# Fitting a nanobody to a carboxypeptidase regulatory-like domain

How can one binding surface suit greasy side chains, charged groups and exposed backbone all at once? That is the problem posed by this site on a carboxypeptidase regulatory-like domain-containing protein from Pseudomonadota. Burying nonpolar surface is favorable, but any polar group stripped of water needs a new partner.

Target sequence: MLVAAGLLSVASGMQQATTAQGQKYVSGGVSDDERIEMQAQRDRYSLWVLTAASKSGAYLSNVQVVITDAQKKAVFDAPLDGPWLFVDLPLGRYTVQATYQGETQTRVTTIHPGDHHQAIFYFDTGDTTSVSLDTAPR

Starting nanobody: EVQLVESGGRLVRTGGSLRLSCAASGSTSDVIDMGWFRQAPGKEREVVALIETADGYAWHADFVKGRFTISRDNAKNTVYLQMNSLKPEDTAVYYCAARVWITRGYYWGQGTQVTVSS

Here is the predicted structure of the unmutated complex.
């Protein structure tokens, strides 16, 4: 039986669900409508993950994202259909890994009260101009 | 709508230093990263450095690593590019860029000319 929520009208590439530990997340951002909807609710999430090409600034899709907590337990592990993942993580230290076309970048972030936290992963692949990503922090 | 105004470009000698500024105005709460691109005559525009507006995470292209540093003043919605050890090859128009949540690409400033003489 297919899920009838939204009458198969789930926004293209946009998914709203919970992590294995019950934290709410939304992923998407492929279309203009998805980006408008997601950015309007972004304050509900403590961490914003974005993926983009380093030269053009174009948003990417099909980036694999893994988020682990301070005990190295995975709290998110999935490919993103679109460029954005917003997740409502408890306070604490997290490691965010993004993999695109075989290249993995890692970023450590700490969720504090009162601030929004973001991580933009810039990948050189998919751009028309040659620029190395070796300068990205590791 | 975001408006970007660059300043600070001028003529400097090889080995000199220069600091560029870019002030953002308008819907600046929607800006997620800002940075600098450059375009020399007859060449394609290329990224120089980018900085995230929330956490201040900075990224620099390999060809400027160790010489140029991007930074941001959150209170003023202003980004800077400190350029040291300038070479004639750095001669270009430098463009400020800003990405907002909704658009796919960057908003661009009008550019500021940097000329490095031998």
């Amino acid at each position: 039986m297919l899920v009838a929520a939204g009458l198969l009208s789930v926004a293209s590439g946009m998914q709203q669900a919970t992590t294995a530990q019950g934290q709410k997340y939304v992923s998407g951002g492929v279309s203009d409508d998805e980006r408008i909807e997601m950015q309007a609710q972004r304050d509900r999430y403590s961490l914003w993950v974005l993926t983009a090409a380093s030269k053009s600034g174009a948003y990417l899709s099909n980036v694999q994202v893994v988020i682990t907590d301070a005990q190295k337990k995975a709290v998110f592990d999935a490919p993103l259909d679109g460029p954005w993942l917003f997740v409502d993580l408890p306070l604490g230290r997290y490691t965010v890994q993004a993999t695109y076309q075989g290249e993995t970048q890692t970023r450590v972030t700490t969720i504090h009260p009162g601030d929004h936290h973001q991580a933009i992963f810039y990948f050189d692949t998919g751009d028309t101009t040659s620029v190395s990503l070796d300068t990205a922090p590791r | 709508e975001v408006q970007l105004v660059e300043s600070g470009g001028r003529l400097v000698r090889t080995g000199g230093s220069l600091r560029l500024s870019c002030a953002a105005s308008g819907s600046t709460s929607d800006v997620i990263d800002m940075g600098w691109f450059r375009q020399a005559p007859g060449k394609e525009r290329e990224v120089v450095a980018l900085i995230e507006t929330a956490d201040g995470y900075a990224w620099h292209a390999d060809f400027v690593k160790g010489r140029f540093t991007i930074s941001r003043d959150n209170a003023k919605n202003t980004v800077y590019l400190q350029m040291n050890s300038l070479k004639p090859e750095d001669t270009a128009v430098y463009y400020c860029a800003a990405r907002v949540w909704i658009t796919r690409g960057y908003y661009w400033g009008q550019g500021t000319q940097v000329t490095v003489s031998s």

All structures and binding outcomes here are computed, not measured. Numbering runs sequentially along each chain rather than following an antibody scheme. Each mutant is made from the current lead, initially the starting nanobody, and compared with it. Substitutions are always in the binder, whose binding loops are CDR1, CDR2 and CDR3.

## 1. Glu52→Asn

In CDR2, Glu52 forms a salt bridge with target Arg107 and a hydrogen bond to the Ile120 backbone. Is it correct to say that this mutant outperforms the current lead in predicted binding?

Result: No, the two are on par. Asn52 trades those bonds for hydrogen bonds to target Gln118, which may compensate. The lead is unchanged.

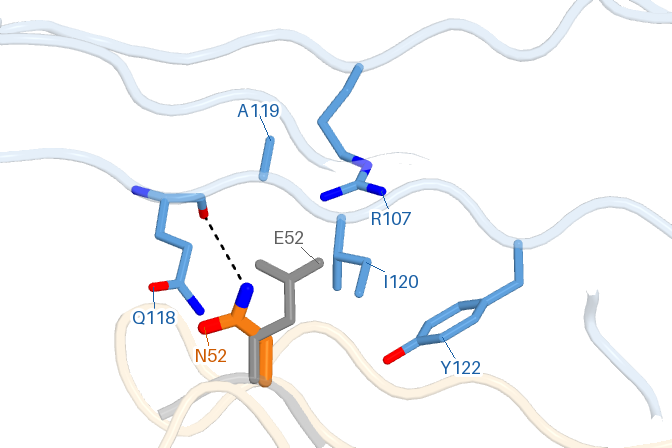
Glu52→Asn near target Arg107, Gln118 and Ile120, with the old side chain gray, the new one orange and target residues blue. In every panel, a dashed line is a polar contact in that particular model; a bond that most other predictions lack is treated as absent in the text.

## 2. Glu52→Trp + Tyr57→Leu

Both CDR2 residues meet target Arg107, Glu52 by pairing charges and Tyr57 by lying against it. Does this pair help, hurt or leave modelled binding alone?

Result: It hurts badly, and no reliable pose emerges. Added bulk and the loss of two arginine partners are plausible causes, though neither substitution is isolated.

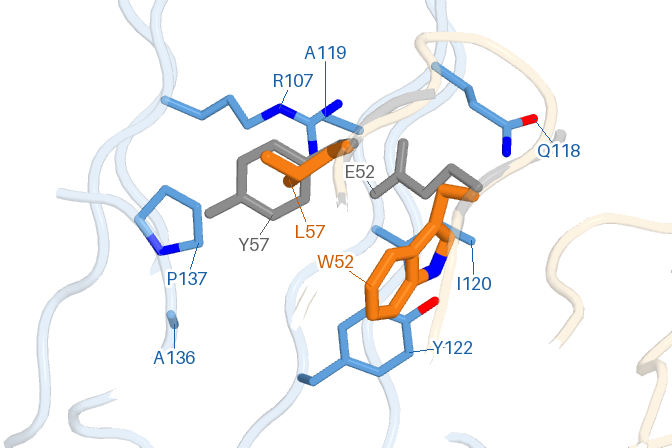
Glu52→Trp + Tyr57→Leu laid onto the lead's pose, near target Arg107, Gln118 and Ile120.

## 3. Trp101→Tyr

Trp101 of CDR3 nestles among target Gln39, Arg42, Trp48, Leu50, Trp84 and Phe86. Would tyrosine make a stronger or weaker candidate?

Result: Weaker, the prediction suggests, with an uncertain pose. The smaller ring probably fills this largely nonpolar pocket less well.

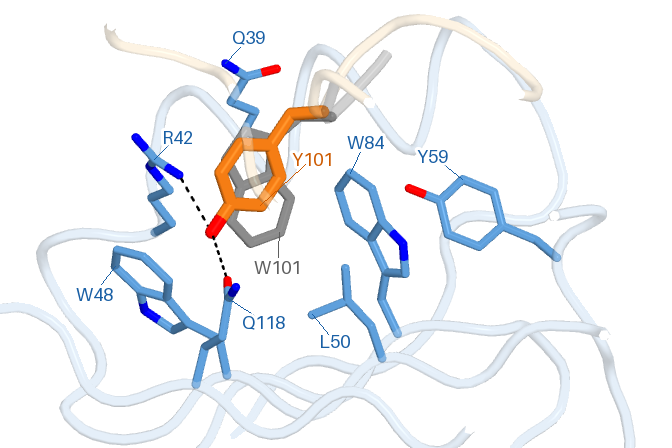
Trp101→Tyr among target Trp48, Leu50 and Trp84.

## 4. Glu52→Val + Asp55→Gln

These CDR2 acids each form a salt bridge with target Arg107. Is the mutant predicted to bind more strongly than the current lead?

Result: No, more weakly. Its contacts cannot be assigned reliably, but removing both negative charges likely leaves the arginine poorly partnered.

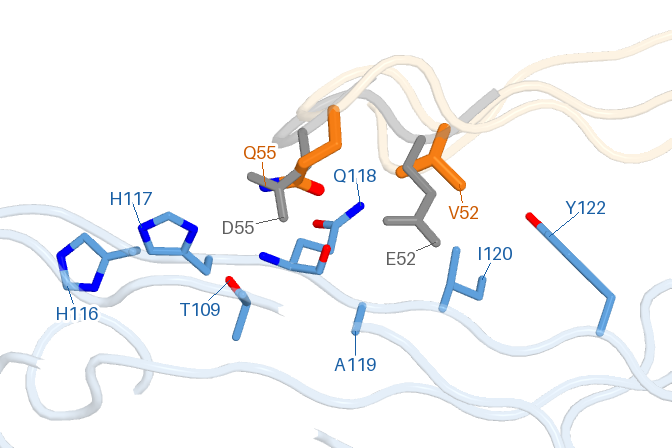
Glu52→Val + Asp55→Gln near target His117, Gln118 and Ile120.

## 5. Ser29→Asp + Tyr106→Glu

Ser29 of CDR1 only grazes target Arg42, while Tyr106 of CDR3 rests on target Gly57. Do these two acids sacrifice computed binding strength?

Result: Yes, a great deal, and the mutant finds no convincing placement. This pair alone cannot show which substitution is responsible.

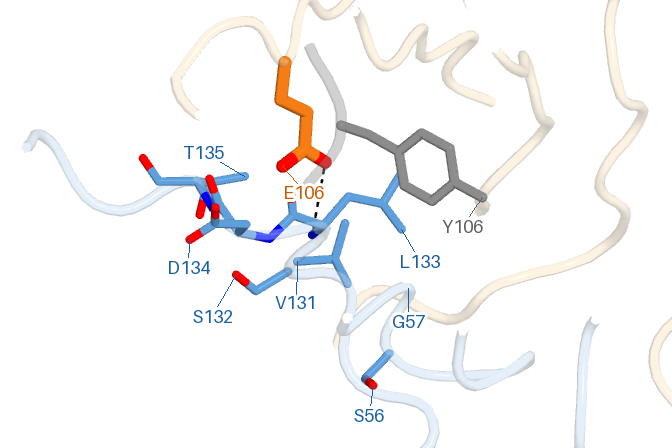
Tyr106→Glu near target Ser56 and Gly57.

## 6. Leu50→Ile + Ile102→Leu

Binder Leu50 in CDR2 touches target Tyr122. Ile102 in CDR3 meets target Ile36 and Gln39, and its backbone hydrogen-bonds to Arg35. Is it fair to expect this mutant to outperform the current lead?

Result: No, predicted binding is comparable, and the lead stays. Both isomers preserve the packing, suggesting some tolerance of shape. The Arg35 bond disappears, while gains elsewhere include a salt bridge from binder Arg104 to target Asp32.

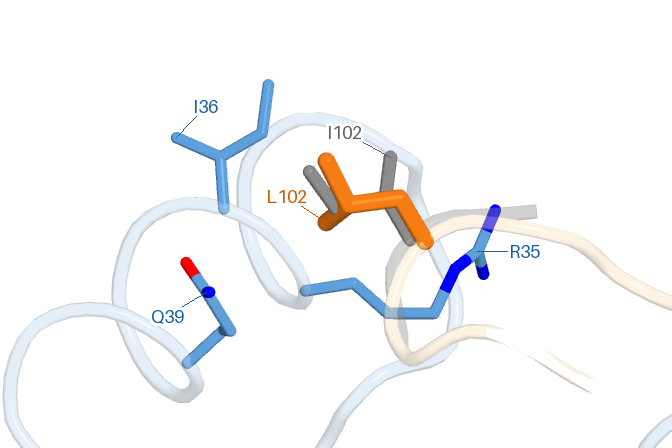
Ile102→Leu beside target Arg35, Ile36 and Gln39.

## 7. Tyr106→Glu

Here the binder's ring lying against target Gly57 is replaced on its own. Is the predicted effect helpful, harmful or neutral?

Result: Very harmful, with no dependable pose. This substitution could therefore account for mutant 5. Glycine leaves its backbone exposed, a surface that likely suits a flat ring better than a carboxylate.

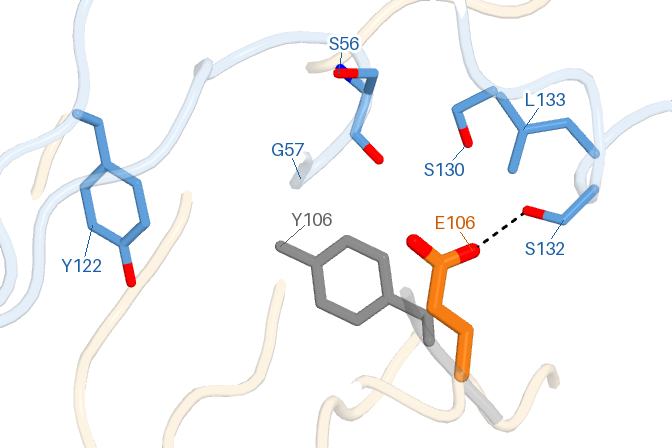
Tyr106→Glu near target Ser56, Gly57 and Tyr122.

## 8. Ala54→Gln

Ala54, a small CDR2 residue, touches target Gln118. Would a longer, polar side chain give a stronger or weaker candidate?

Result: Much stronger, by prediction, and this becomes the current lead. Gln54 reaches target Trp48 and His116 and hydrogen-bonds to the His116 backbone, while its own backbone bonds to Gln118. Its length and amide apparently engage surface beyond alanine's reach.

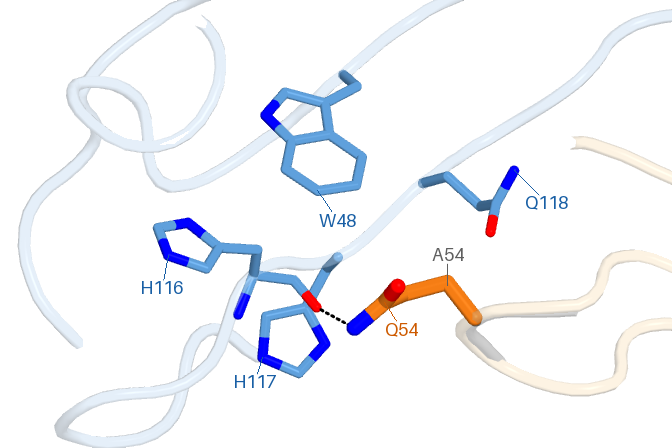
Ala54→Gln among target Trp48, His116, His117 and Gln118.

## 9. Asp33→Arg + Tyr106→Phe

Asp33 of CDR1 touches target Ile120 and hydrogen-bonds to Tyr122, while binder Tyr106 covers target Gly57. Is this mutant a stronger binder in the model?

Result: No, it is far weaker, and its pose is unresolved. Arginine may crowd the target strand, but the lost tyrosine hydroxyl could also matter.

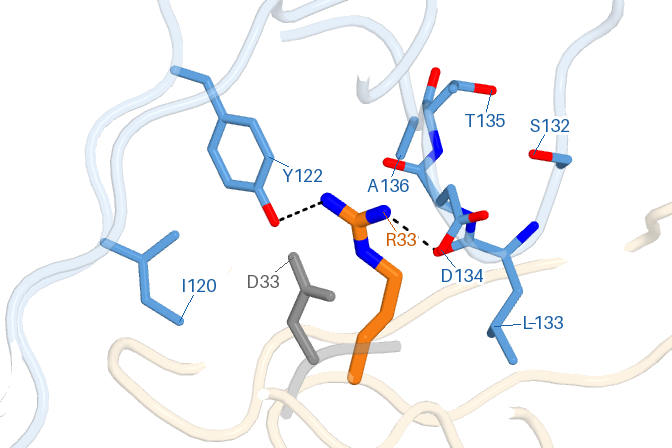
Asp33→Arg near target Ile120 and Tyr122.

## 10. Glu52→Met + Trp101→Glu

Binder Glu52 pairs with target Arg107, and Trp101 occupies the target's aromatic pocket. Does replacing both cost predicted strength?

Result: Yes, heavily, and no trustworthy pose remains. Burying a charge in that pocket is probably expensive, although its effect cannot be separated from losing the salt bridge.

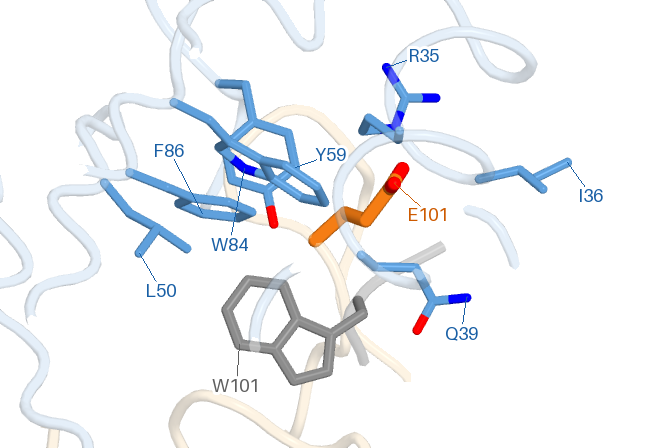
Trp101→Glu laid onto the lead's pose, among target Leu50, Trp84 and Phe86.

## 11. Trp59→Thr + Arg99→Gln

Trp59 of CDR2 contacts target Ser54 and Tyr122. Arg99 of CDR3 lies against target Gly57 and Tyr59, hydrogen-bonding to the glycine's backbone. Is it correct that this mutant outperforms the current lead?

Result: Correct, predicted binding improves, and both substitutions carry forward. Thr59 makes no lasting contact, while Gln99 keeps the Gly57 bond and Tyr59 contact. The backbones of binder Val100 and Trp101 gain hydrogen bonds to target Tyr59, so the smaller pair may let CDR3 settle better.

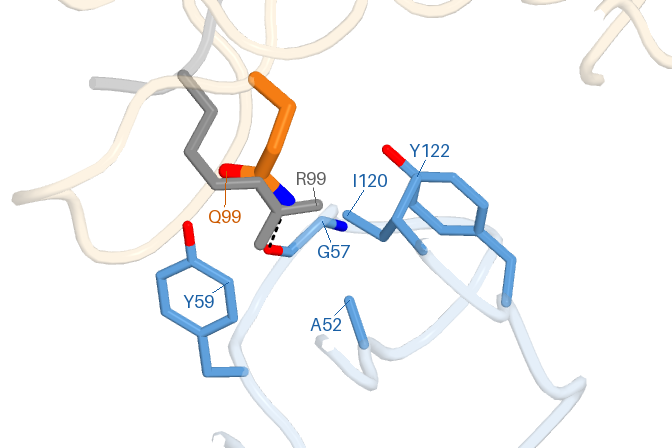
Arg99→Gln near target Gly57, Tyr59 and Tyr122.

## 12. Glu52→Asn

In the current lead, Glu52 still bonds to target Arg107 and the Ile120 backbone. Does asparagine help, hurt or prove neutral in this setting?

Result: It sharply hurts modelled binding. Asn52 merely brushes target Arg107 and Gln118, and binder Ile32 loses its backbone bond to Gln118. The replacement hydrogen bonds of mutant 1 are absent, which may explain why the same substitution fares differently.

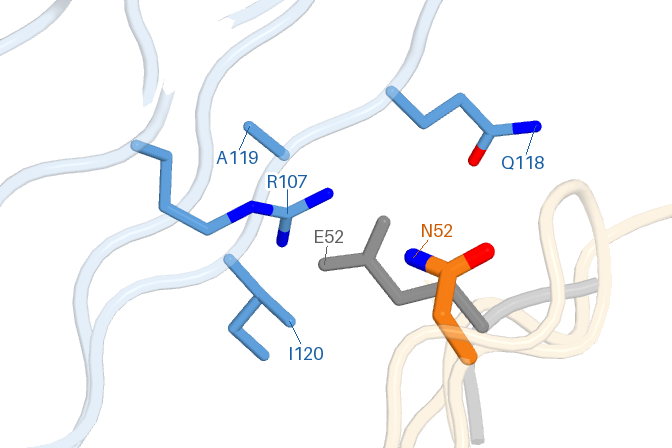
Glu52→Asn near target Arg107, Gln118 and Ile120.

## 13. Asp55→Ser + Trp101→Tyr

Binder Asp55 now bonds to target Arg107, His117 and the Gln118 backbone, while binder Trp101 fills the aromatic pocket. Should this candidate be stronger or weaker?

Result: Far weaker, the computation suggests, and the pose shifts. Ser55 makes only glancing contacts. Tyr101 hydrogen-bonds to target Arg42 and Gln118 but leaves Trp48, Leu50 and Phe86. The new polar bonds seem not to repay the lost packing and salt bridge.

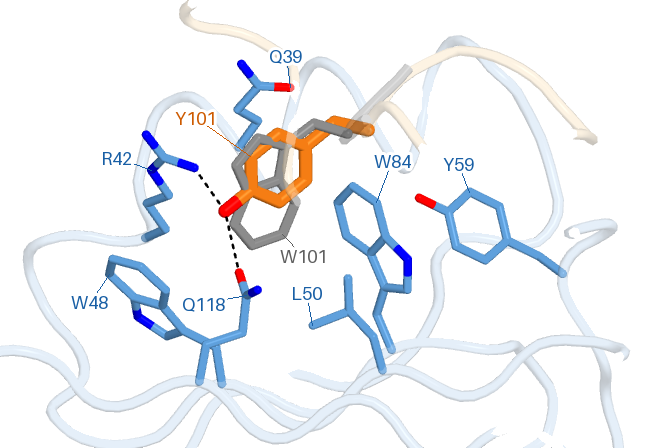
Trp101→Tyr with target Arg42, Trp48, Trp84 and Gln118.

## 14. Gln54→Gly + Arg104→Gly

Binder Gln54 contacts target Trp48 and His116 through Gln118, and Arg104 of CDR3 forms a salt bridge with target Asp32. Is the double glycine mutant expected to bind more strongly?

Result: No, about equally, so the lead stays. Gly54 loses steady contact, and Gly104 skims target Gly57 and Tyr59. Given mutant 8, the contacts do not readily explain this; a gain at one position might mask a loss at the other.

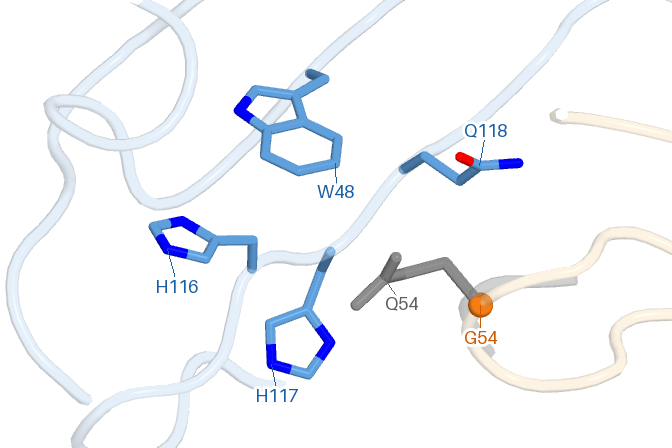
Gln54→Gly near target Trp48, His116 and Gln118.

## 15. Asp33→Thr + Arg104→Ser

Binder Asp33 hydrogen-bonds to target Tyr122, and binder Arg104 pairs with target Asp32. Does removing both charges sacrifice strength?

Result: No, predicted strength improves, making this the current lead. Thr33 keeps the Tyr122 bond, while Ser104 touches target Tyr59 and hydrogen-bonds to its backbone. Small neutral groups may be cheaper to bury here, though neither substitution can be credited alone.

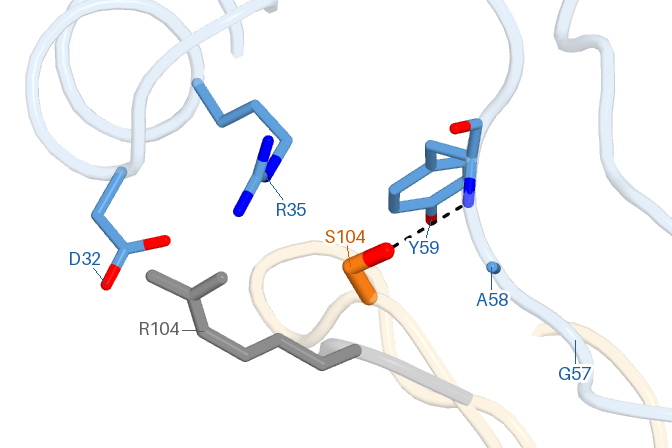
Arg104→Ser near target Asp32, Arg35 and Tyr59.

## 16. Thr59→Lys

Binder Thr59 has no persistent contact with the target. Is it accurate to say that lysine outperforms it?

Result: No, computed binding is on par, and threonine stays. Lys59 only just reaches target Gln105, probably too lightly to matter.

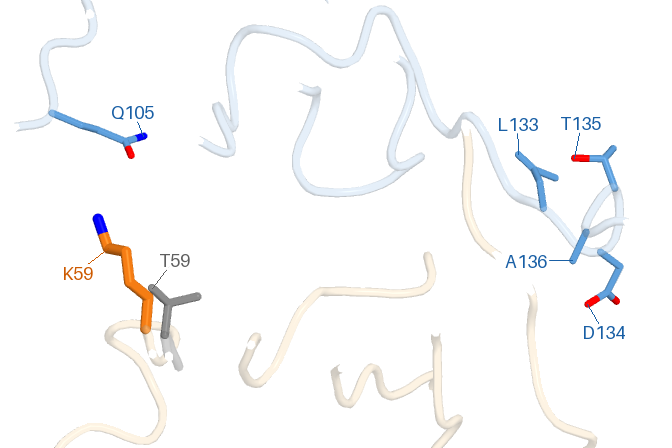
Thr59→Lys near target Gln105 and Asp134.

## What does this target want from a binder?

The best design overall is mutant 15, predicted to bind far better than the start. It carries Asp33→Thr + Ala54→Gln + Trp59→Thr + Arg99→Gln + Arg104→Ser.

Final nanobody: EVQLVESGGRLVRTGGSLRLSCAASGSTSDVITMGWFRQAPGKEREVVALIETQDGYATHADFVKGRFTISRDNAKNTVYLQMNSLKPEDTAVYYCAAQVWITSGYYWGQGTQVTVSS

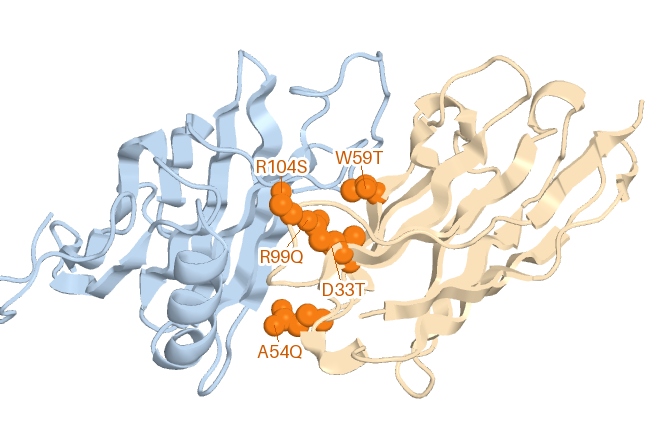
The final complex, with the target pale blue, the binder pale orange and side chains that differ from the start as orange spheres.

The predictions favor two aromatic anchors in CDR3: Trp101 in the pocket lined by target Trp48, Leu50, Trp84 and Phe86, and Tyr106 against the target loop around Gly57. Between them, isoleucine or leucine at binder position 102 suits the target helix.

In CDR2, they favor acids at 52 and 55 facing target Arg107, with Tyr57 alongside. Glutamine is preferred to alanine at 54, where it reaches the target backbone, although glycine is tolerated together with Gly104. Neutral hydrogen-bonding residues at binder positions 33, 99 and 104 fit target Tyr122 and the loop from Gly57 to Tyr59, on the evidence of paired substitutions. Binder position 59 appears to need no large ring.

The predictions argue against glutamate at 106, a smaller or charged residue at 101, and stripping the acids from CDR2. Arginine at 33 is also suspect, though never tested alone. Tolerance can depend on the surrounding design: asparagine at 52 is neutral for predicted binding in one lead and very costly in another.